A lysine sits near the middle of this binding site, with two aromatic rings of the starting binder resting against it. It belongs to the target, a DUF1987 domain-containing protein from Bacteroidota, and the binder is an 88-residue minibinder.

Target: MNALIIEPSDFSPKVVLDPTKNVFELSGESRPENTSKFYVPILQWLEQYQSVLYWEKDKFGQGAQRTFEFKFDYFNSTSAKFIMDVLMQLDKMAQEGYNINAKWHYDKRDEDMKESGEEFSKLLKKLPIEFVEI

Starting binder: SAIDRIRDRASEYGEVEDPNVYAFKDGESWVTADDDGPVDLDDDLDIDAVLSALEEKLDRGGTSFINFIPPSEDSDERYFIFVDIRRR

A model of the two together, with the target as the first chain:
């Protein structure tokens, strides 16, 4: 499966979704002019990846652990909705038994970022989420 | 409307950009709670609880708002209110 790599801009985060390197990261600032145009491809990539994991589960069991790192400096309200969609897709994959977890990074001085991660976690059923203070 | 009340309360703290309200129902999908959306915020949302949570965050100096207000402990309904505000 091909990696999804998006370079950061002044308005949009860096995205690295690379199963071959076992690197999964969203980082930086998120306030894209067209938020759905930015995030829908990421959600579609994750849906495809879930299908790939189903095939691997048939051959190799649950597979190696995959850690998704969220390192946002800022995100606006529209991005927050799509970020929650990403987390819920990961949660759906975790509910299917795949070894997937998330790390939510926040600056010690950014209580809003920490609170956002905590509020998102209340909707997750299975996905382990670790809060990492920077 | 519920959106109007949210905007009015937040405007006491600064200039409010477009507030977005999303309802999480049925555990699997978001619905947009816009003026013409499938969720009637005035019927489905405990607006007094939302406004109290909004005030608590804004009193602490928050510049954007994410609110999680269940109708009750036994409800699967969740509501997230996202308000971008530029403070005075």
């Amino acid at each position: 499966m091909n990696a999804l790599i998006i370079e950061p801009s002044d308005f949009s985060p860096k995205v690295v979704l690379d199963p071959t390197k076992n690197v999964f990261e969203l980082s930086g600032e998120s306030r894209p002019e067209n938020t759905s145009k930015f995030y829908v491809p990421i959600l579609q990539w994750l849906e495809q990846y879930q299908s790939v994991l189903y095939w691997e589960k048939d051959k190799f069991g649950q597979g190696a652990q995959r850690t998704f790192e969220f390192k946002f400096d800022y995100f606006n309200s529209t991005s927050a909705k799509f970020i929650m969609d990403v987390l819920m897709q990961l949660d759906k994959m975790a509910q299917e038994g795949y070894n997937i977890n998330a790390k939510w990074h926040y600056d010690k001085r950014d209580e809003d970022m920490k609170e956002s991660g905590e509020e998102f976690s209340k909707l997750l059923k299975k996905l382990p989420i670790e809060f990492v203070e920077i | 409307s519920a959106i109007d009340r949210i905007r009015d309360r937040a405007s006491e703290y600064g200039e409010v950009e477009d507030p977005n309200v999303y309802a999480f129902k049925d555990g699997e999908s978001w619905v947009t709670a816009d003026d013409d959306g499938p969720v009637d915020l005035d019927d489905d949302l405990d607006i007094d609880a939302v406004l109290s949570a909004l005030e608590e965050k804004l009193d602490r100096g928050g510049t954007s708002f994410i609110n999680f207000i269940p109708p009750s402990e036994d409800s699967d309904e969740r509501y997230f209110i996202f308000v971008d505000i530029r403070r005075r």

That lysine is the target's K81, and the rings are the binder's Y22 and W30. Each step mutates the current lead, the best binder so far, and is compared with it. Nothing here is measured: the structures are computed, and every effect rests on how a predicted interface is rated.

## Step 1: Y22F and D84E

On the binder's second strand, Y22 rests against target K81. On its fourth, D84 hydrogen-bonds to target S77, backbone included. Keep or toss this pair?

Prediction: Keep; modelled binding improves, and both mutations carry forward.

F22 holds on to K81 without the hydroxyl. The longer E84 trades S77 for a hydrogen bond to target Y74, and binder S64 gains a backbone hydrogen bond to target D112. Extra reach may help, though either mutation could be responsible.

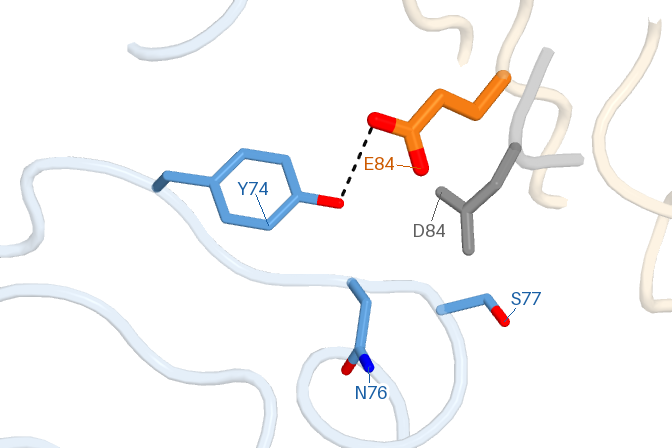
D84E near target Y74, N76 and S77, with the old side chain gray, the new one orange and target residues blue. The close-ups each come from a single predicted structure, whose polar contacts are dashed; the text counts only contacts that most of the models share.

## Step 2: I66V and F82H

I66, on the binder's third strand, lies against target S116, E119 and F120. F82, on its fourth, covers target S77 and A80. Do these mutations leave binding intact?

Prediction: No, they are expected to impair it.

V66 retains only E119. H82 hydrogen-bonds to S77 but leaves A80, and binder N20 loses its own bond to S77. The new polar contact probably cannot repay the lost packing.

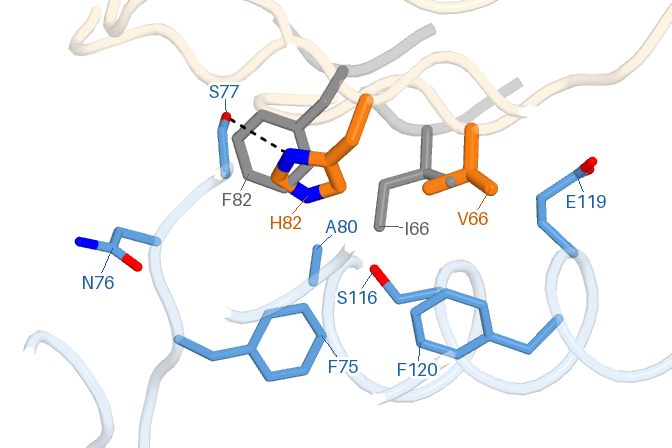
F82H and I66V among target S77, A80, S116, E119 and F120.

## Step 3: R60W and F80L

R60, in the binder's second helix, forms a salt bridge with target E115. F80, on the fourth strand, contacts target M84 and F120. How does this variant compare with the current lead?

Prediction: It probably underperforms by a wide margin.

The complex cannot be modelled with confidence. Tryptophan cannot replace the charge pairing, and leucine changes the nonpolar fit, so both are suspects.

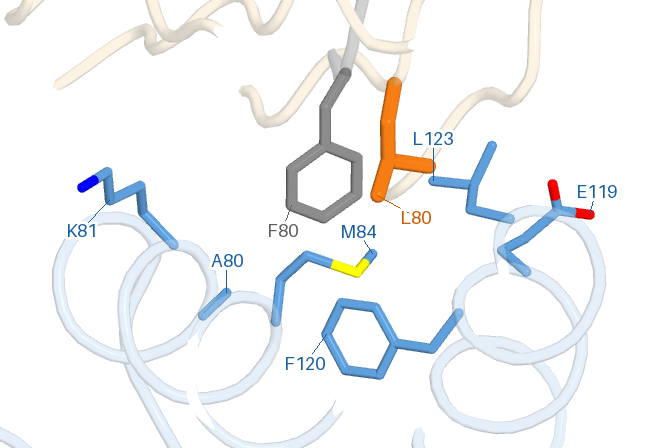
F80L with target A80, K81, M84 and F120.

## Step 4: T63S and P71A

Both sit in binder loops. T63 hydrogen-bonds to target D112 through backbone and side chain, while P71 has no consistent partner. What happens to complex formation?

Prediction: It is favoured in the model, and this variant becomes the current lead.

S63 keeps only the backbone bond, A71 stays clear of the target, and binder F80 moves from target M84 to K81. The contacts do not explain the gain.

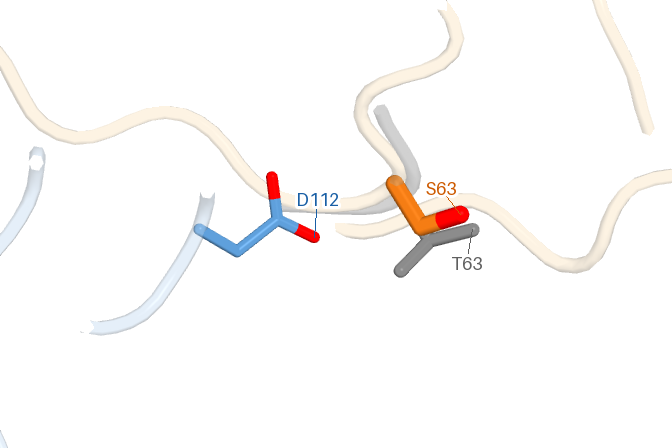
T63S beside target D112.

## Step 5: D34T and S63R

Binder loop residue D34 grazes target S36, and S63 has its backbone bond to target D112. Should we expect binding to hold or change?

Prediction: It should change for the worse.

The binder shifts. T34 finds no lasting contact, and R63 only brushes target Y74 and D112. Arginine beside aspartate sounds attractive, but its bulk may dislodge the backbone bond that threonine and serine both allow.

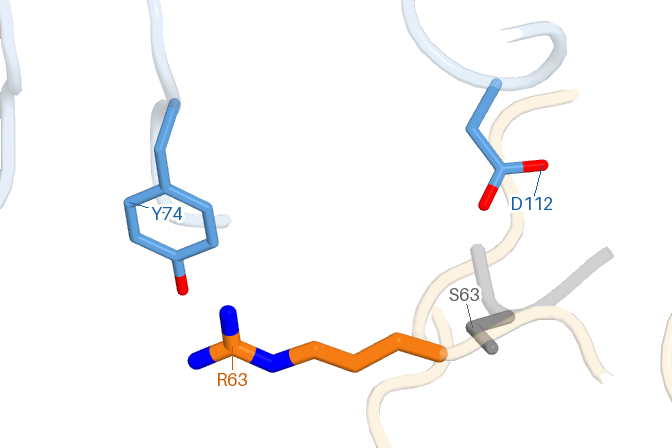
S63R with target Y74 and D112.

## Step 6: D34E and K57R

D34 still just skims target S36. K57, in the binder's second helix, forms salt bridges with target D112 and E115. Does the pair strengthen or weaken binding?

Prediction: It is predicted to strengthen it, and both mutations join the current lead.

R57 keeps both bridges and adds packing and a hydrogen bond to the backbone of target E111. Its broad guanidinium group plausibly suits this acidic patch. E34 has no regular contact, but its contribution is not tested separately.

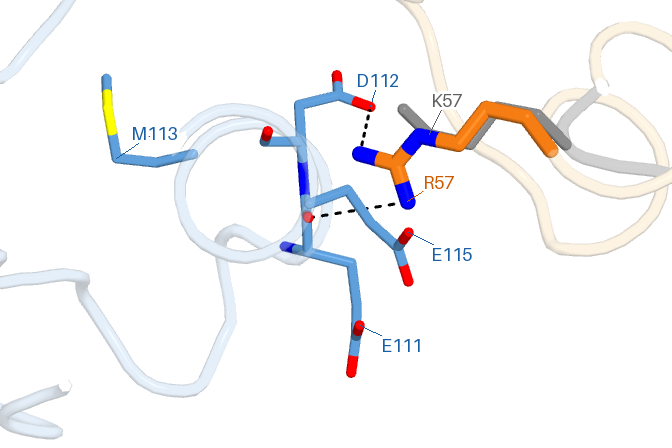
K57R facing target E111, D112 and E115.

## Step 7: F68V and F82E

F68, on the binder's third strand, spans target M84, E119, F120 and L123. F82 covers target N76, S77 and A80. Keep or toss?

Prediction: Toss; computed binding is far worse.

No reliable arrangement emerges. Shrinking one ring and replacing the other with a charge likely removes much of the nonpolar interface.

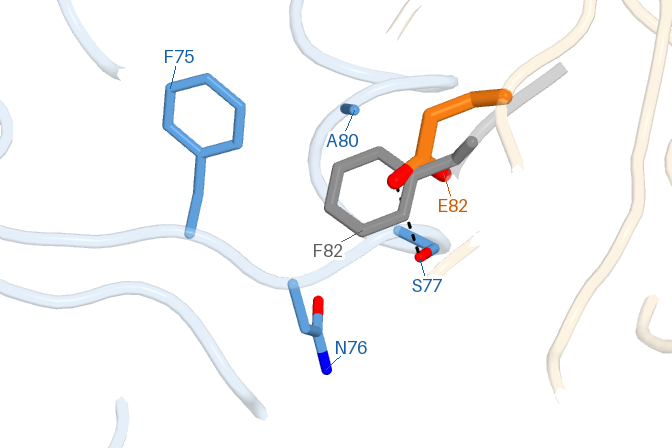
F82E near target N76, S77 and A80.

## Step 8: S29L and F82L

Binder loop residue S29 lightly touches target M88, and F82 lies over target N76, S77 and A80. Does binding survive two leucines?

Prediction: No, it is expected to suffer badly.

The model cannot settle on a placement. Leucine may be a poor substitute for the flat ring at 82, but the loop mutation could equally be to blame.

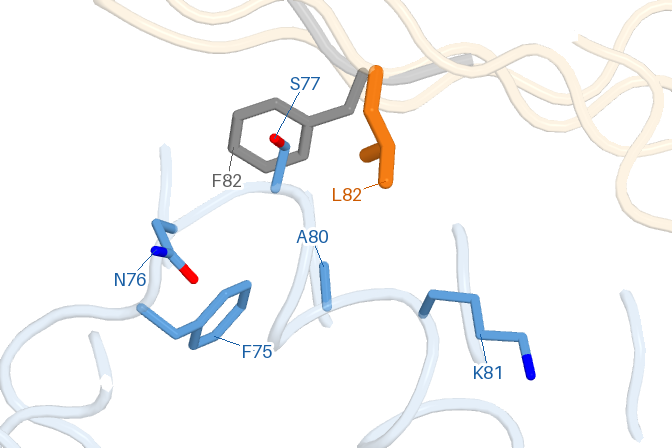
F82L with target N76, S77, A80 and K81.

## Step 9: A53L

A53 sits in the binder's second helix, with no sustained target contact. How does leucine here compare with the current lead?

Prediction: It probably does far worse.

The docking becomes uncertain, which target contacts cannot explain. A larger side chain may crowd the binder's own fold and disturb the helix carrying R57 and R60.

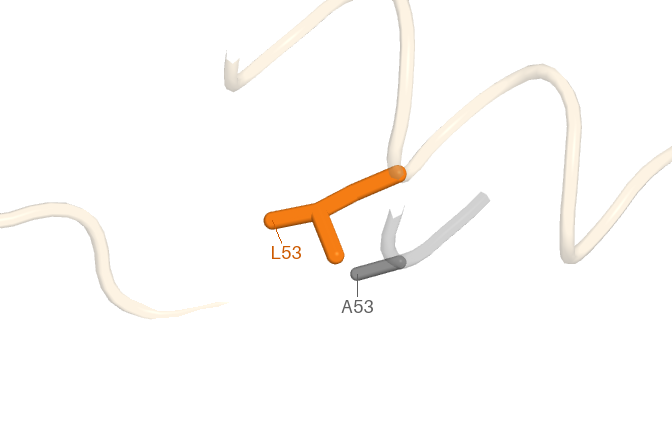
A53L, with no target residue close enough to draw.

## Step 10: W30Y and S64N

Binder loop residue W30 leans on target K81 and D85. S64, on the third strand, bonds to target D112 through its backbone. What is the effect on complex formation?

Prediction: The model disfavours it.

The binder moves, leaving Y30 in only marginal contact with K81. N64 rests against D112 without the backbone bond. Either the smaller ring or the lost bond could loosen the fit.

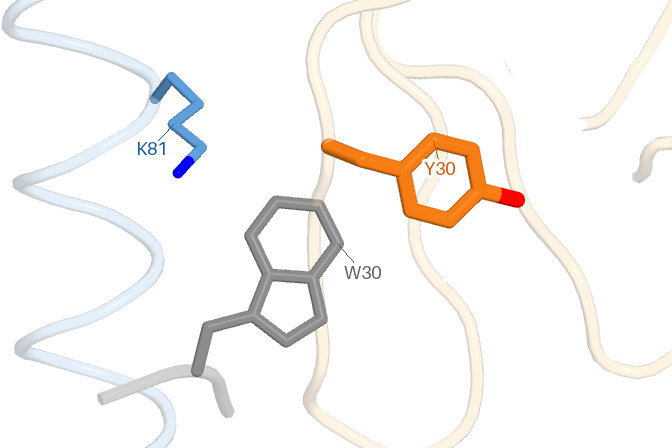
An overlay of W30Y beside target K81.

## Step 11: E28Q and R60Y

Binder loop residue E28 grazes target M88, while R60 pairs with target E115. Should we expect binding to stay intact?

Prediction: No, expect a large change for the worse.

There is no trustworthy model of the complex. Both aromatic replacements of R60 end this way, suggesting that its charge matters, although each comes with a second mutation.

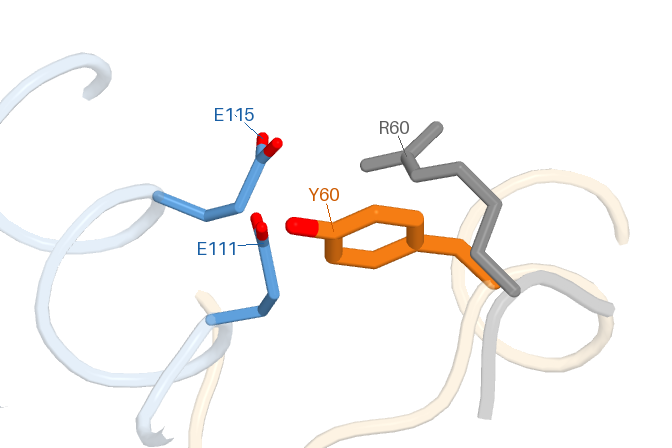
An overlay of R60Y near target E111 and E115.

## Step 12: E28D and N67W

Binder E28 makes slight contact with target M88, as does third-strand N67 with target E119. Is binding strengthened or weakened?

Prediction: The model has it weakened.

D28 falls out of contact, and W67 does no more than brush E119. Binder F22 loses target T78 and K81, and binder F24 loses M88, so the cost seems to be indirect.

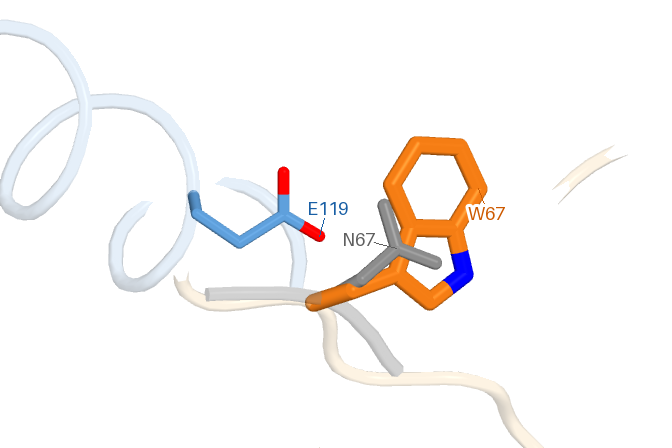
N67W beside target E119.

## Step 13: V31A and T32Y

These binder loop residues skim target L43 and V40, respectively. Keep or toss the pair?

Prediction: Toss; predicted binding drops sharply.

Neither replacement holds a contact. Binder F24 slides from target L123 to K81, and binder R57 loses its packing on target E111. These changes seem small for such a drop; the loop's own shape may matter.

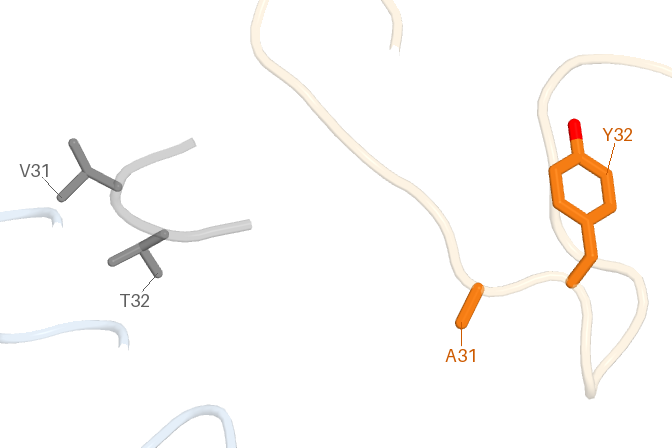
An overlay of V31A and T32Y, with no target residue close enough to draw.

## Step 14: F80M

Binder F80 now sits against target A80 and K81. Does methionine leave binding intact?

Prediction: Yes, and it is expected to improve it. This becomes the current lead.

M80 keeps both partners. Binder D36 gains contact with target F82, and binder I66 exchanges target S116 for F75. A flexible, unbranched side chain may let the surfaces settle together better than a rigid ring does.

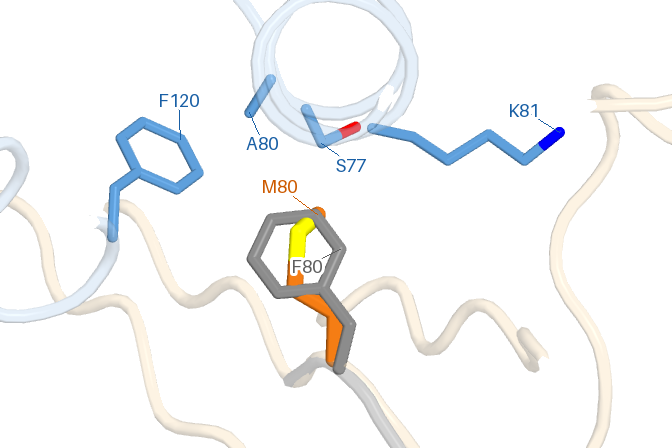
F80M among target S77, A80, K81 and F120.

## Step 15: F24Y

F24, on the binder's second strand, presses against target M84 and L123. How does tyrosine compare?

Prediction: It probably matches the current lead, which stays in place.

Y24 keeps M84 and gives up L123 for packing on target K81 and a hydrogen bond to its backbone. The exchange appears about even.

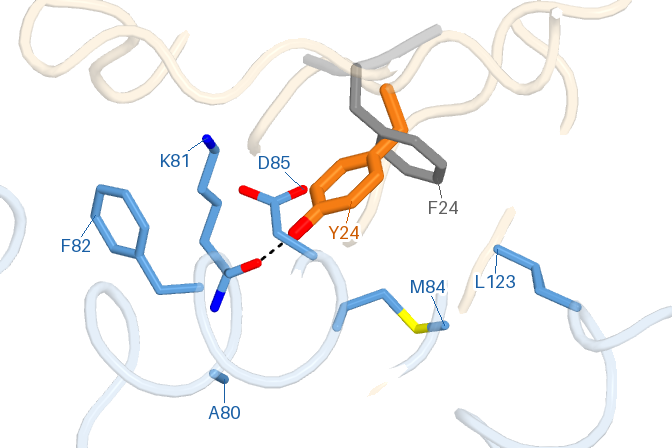
F24Y with target K81, M84 and L123.

## Step 16: E55D

E55, in the binder's second helix, has no persistent target partner. What does shortening it do to complex formation?

Prediction: Formation is strongly disfavoured in the model.

The binder has no dependable placement, and interface contacts offer no explanation. Aspartate is a poorer helix former than glutamate, which may unsettle this helix.

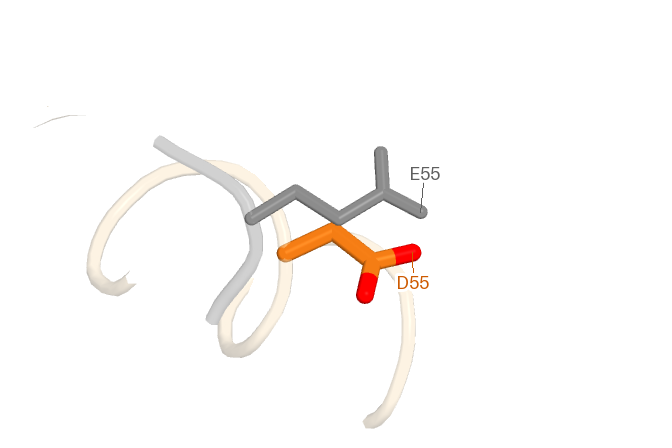
An overlay of E55D, with no target residue close enough to draw.

## Step 17: F24Y and S29L

Binder F24 contacts target M84 and L123. In the current lead, S29 touches and hydrogen-bonds to target Q89. Should we expect binding to hold or change?

Prediction: It should change, much for the worse.

Y24 lies against target M84 and M88, while L29 abandons Q89 for target K81. Since F24Y alone is about neutral, S29L is the likely cause, perhaps by removing the hydroxyl or reshaping the loop.

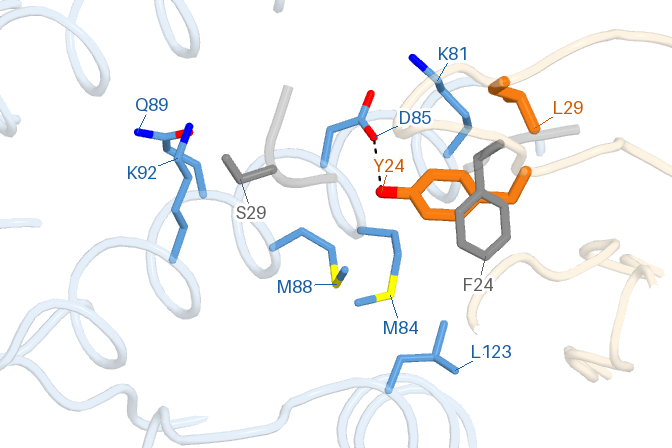
F24Y and S29L among target K81, M84, M88, Q89 and L123.

## Step 18: S29L and E84Q

Binder S29 hydrogen-bonds to target Q89, and binder E84 to target Y74. Does this pair strengthen or weaken binding?

Prediction: It is predicted to weaken it greatly.

Q84 preserves the Y74 bond, but L29 again turns to target K81, and the binder shifts. Every variant containing S29L fares badly, which points to the leucine without clearing E84Q.

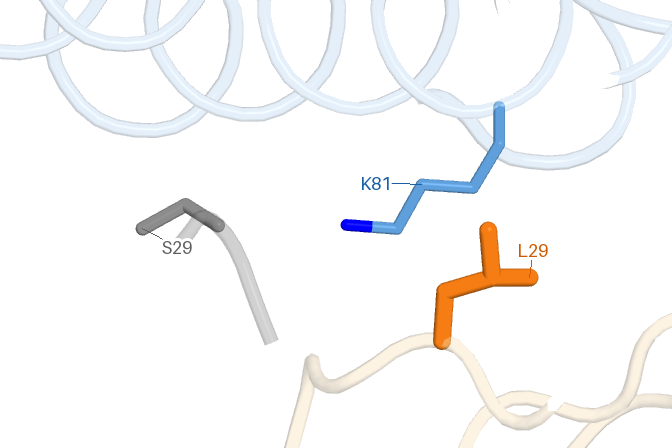
An overlay of S29L near target K81.

## Step 19: F24S and V31I

Binder F24 covers target M84 and L123, and loop residue V31 grazes target L43. Keep or toss?

Prediction: Toss; modelled binding worsens.

I31 gains a backbone hydrogen bond to target D85, but S24 loses steady contact altogether. The missing ring probably costs more than the bond returns.

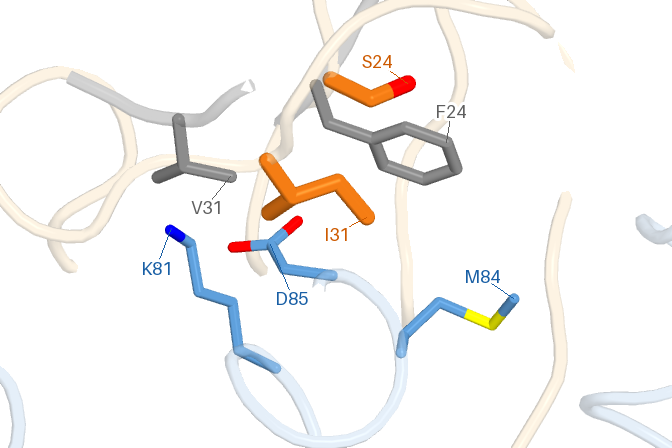
An overlay of V31I and F24S near target K81, M84 and D85.

## What this target wants

The best design overall comes from step 14 and carries Y22F, D34E, K57R, T63S, P71A, F80M and D84E. Its interface is confidently modelled, and its predicted binding is far better than that of the starting binder.

Final binder: SAIDRIRDRASEYGEVEDPNVFAFKDGESWVTAEDDGPVDLDDDLDIDAVLSALEERLDRGGSSFINFIPASEDSDERYMIFVEIRRR

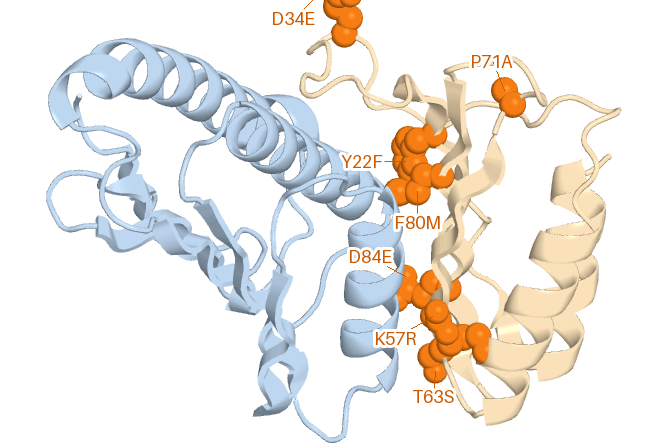
The final complex, with the target pale blue, the binder pale orange and side chains that differ from the start as orange spheres.

The predictions favour a broad nonpolar face on the binder's strands. F22 and F82 cover the target around S77, while F24, I66 and F68 meet the patch formed by target M84, F120 and L123. Tyrosine is tolerated at binder position 24, and methionine beats phenylalanine at 80, against target A80 and K81.

The target's acidic E111, D112 and E115 appear to want arginines at binder positions 57 and 60, plus small residues at 63 and 64 whose backbones can bond to D112. At the edges, the favoured design pairs binder S29 with target Q89 and binder E84 with target Y74.

The predictions argue against shrinking the binder's contact rings at 24, 30, 68 and 82, or placing aromatics at 60 or leucine at 29, though this evidence comes from paired mutations. They also favour keeping binder A53 and E55: neither holds a target contact, yet A53L and E55D each undo the modelled complex on their own.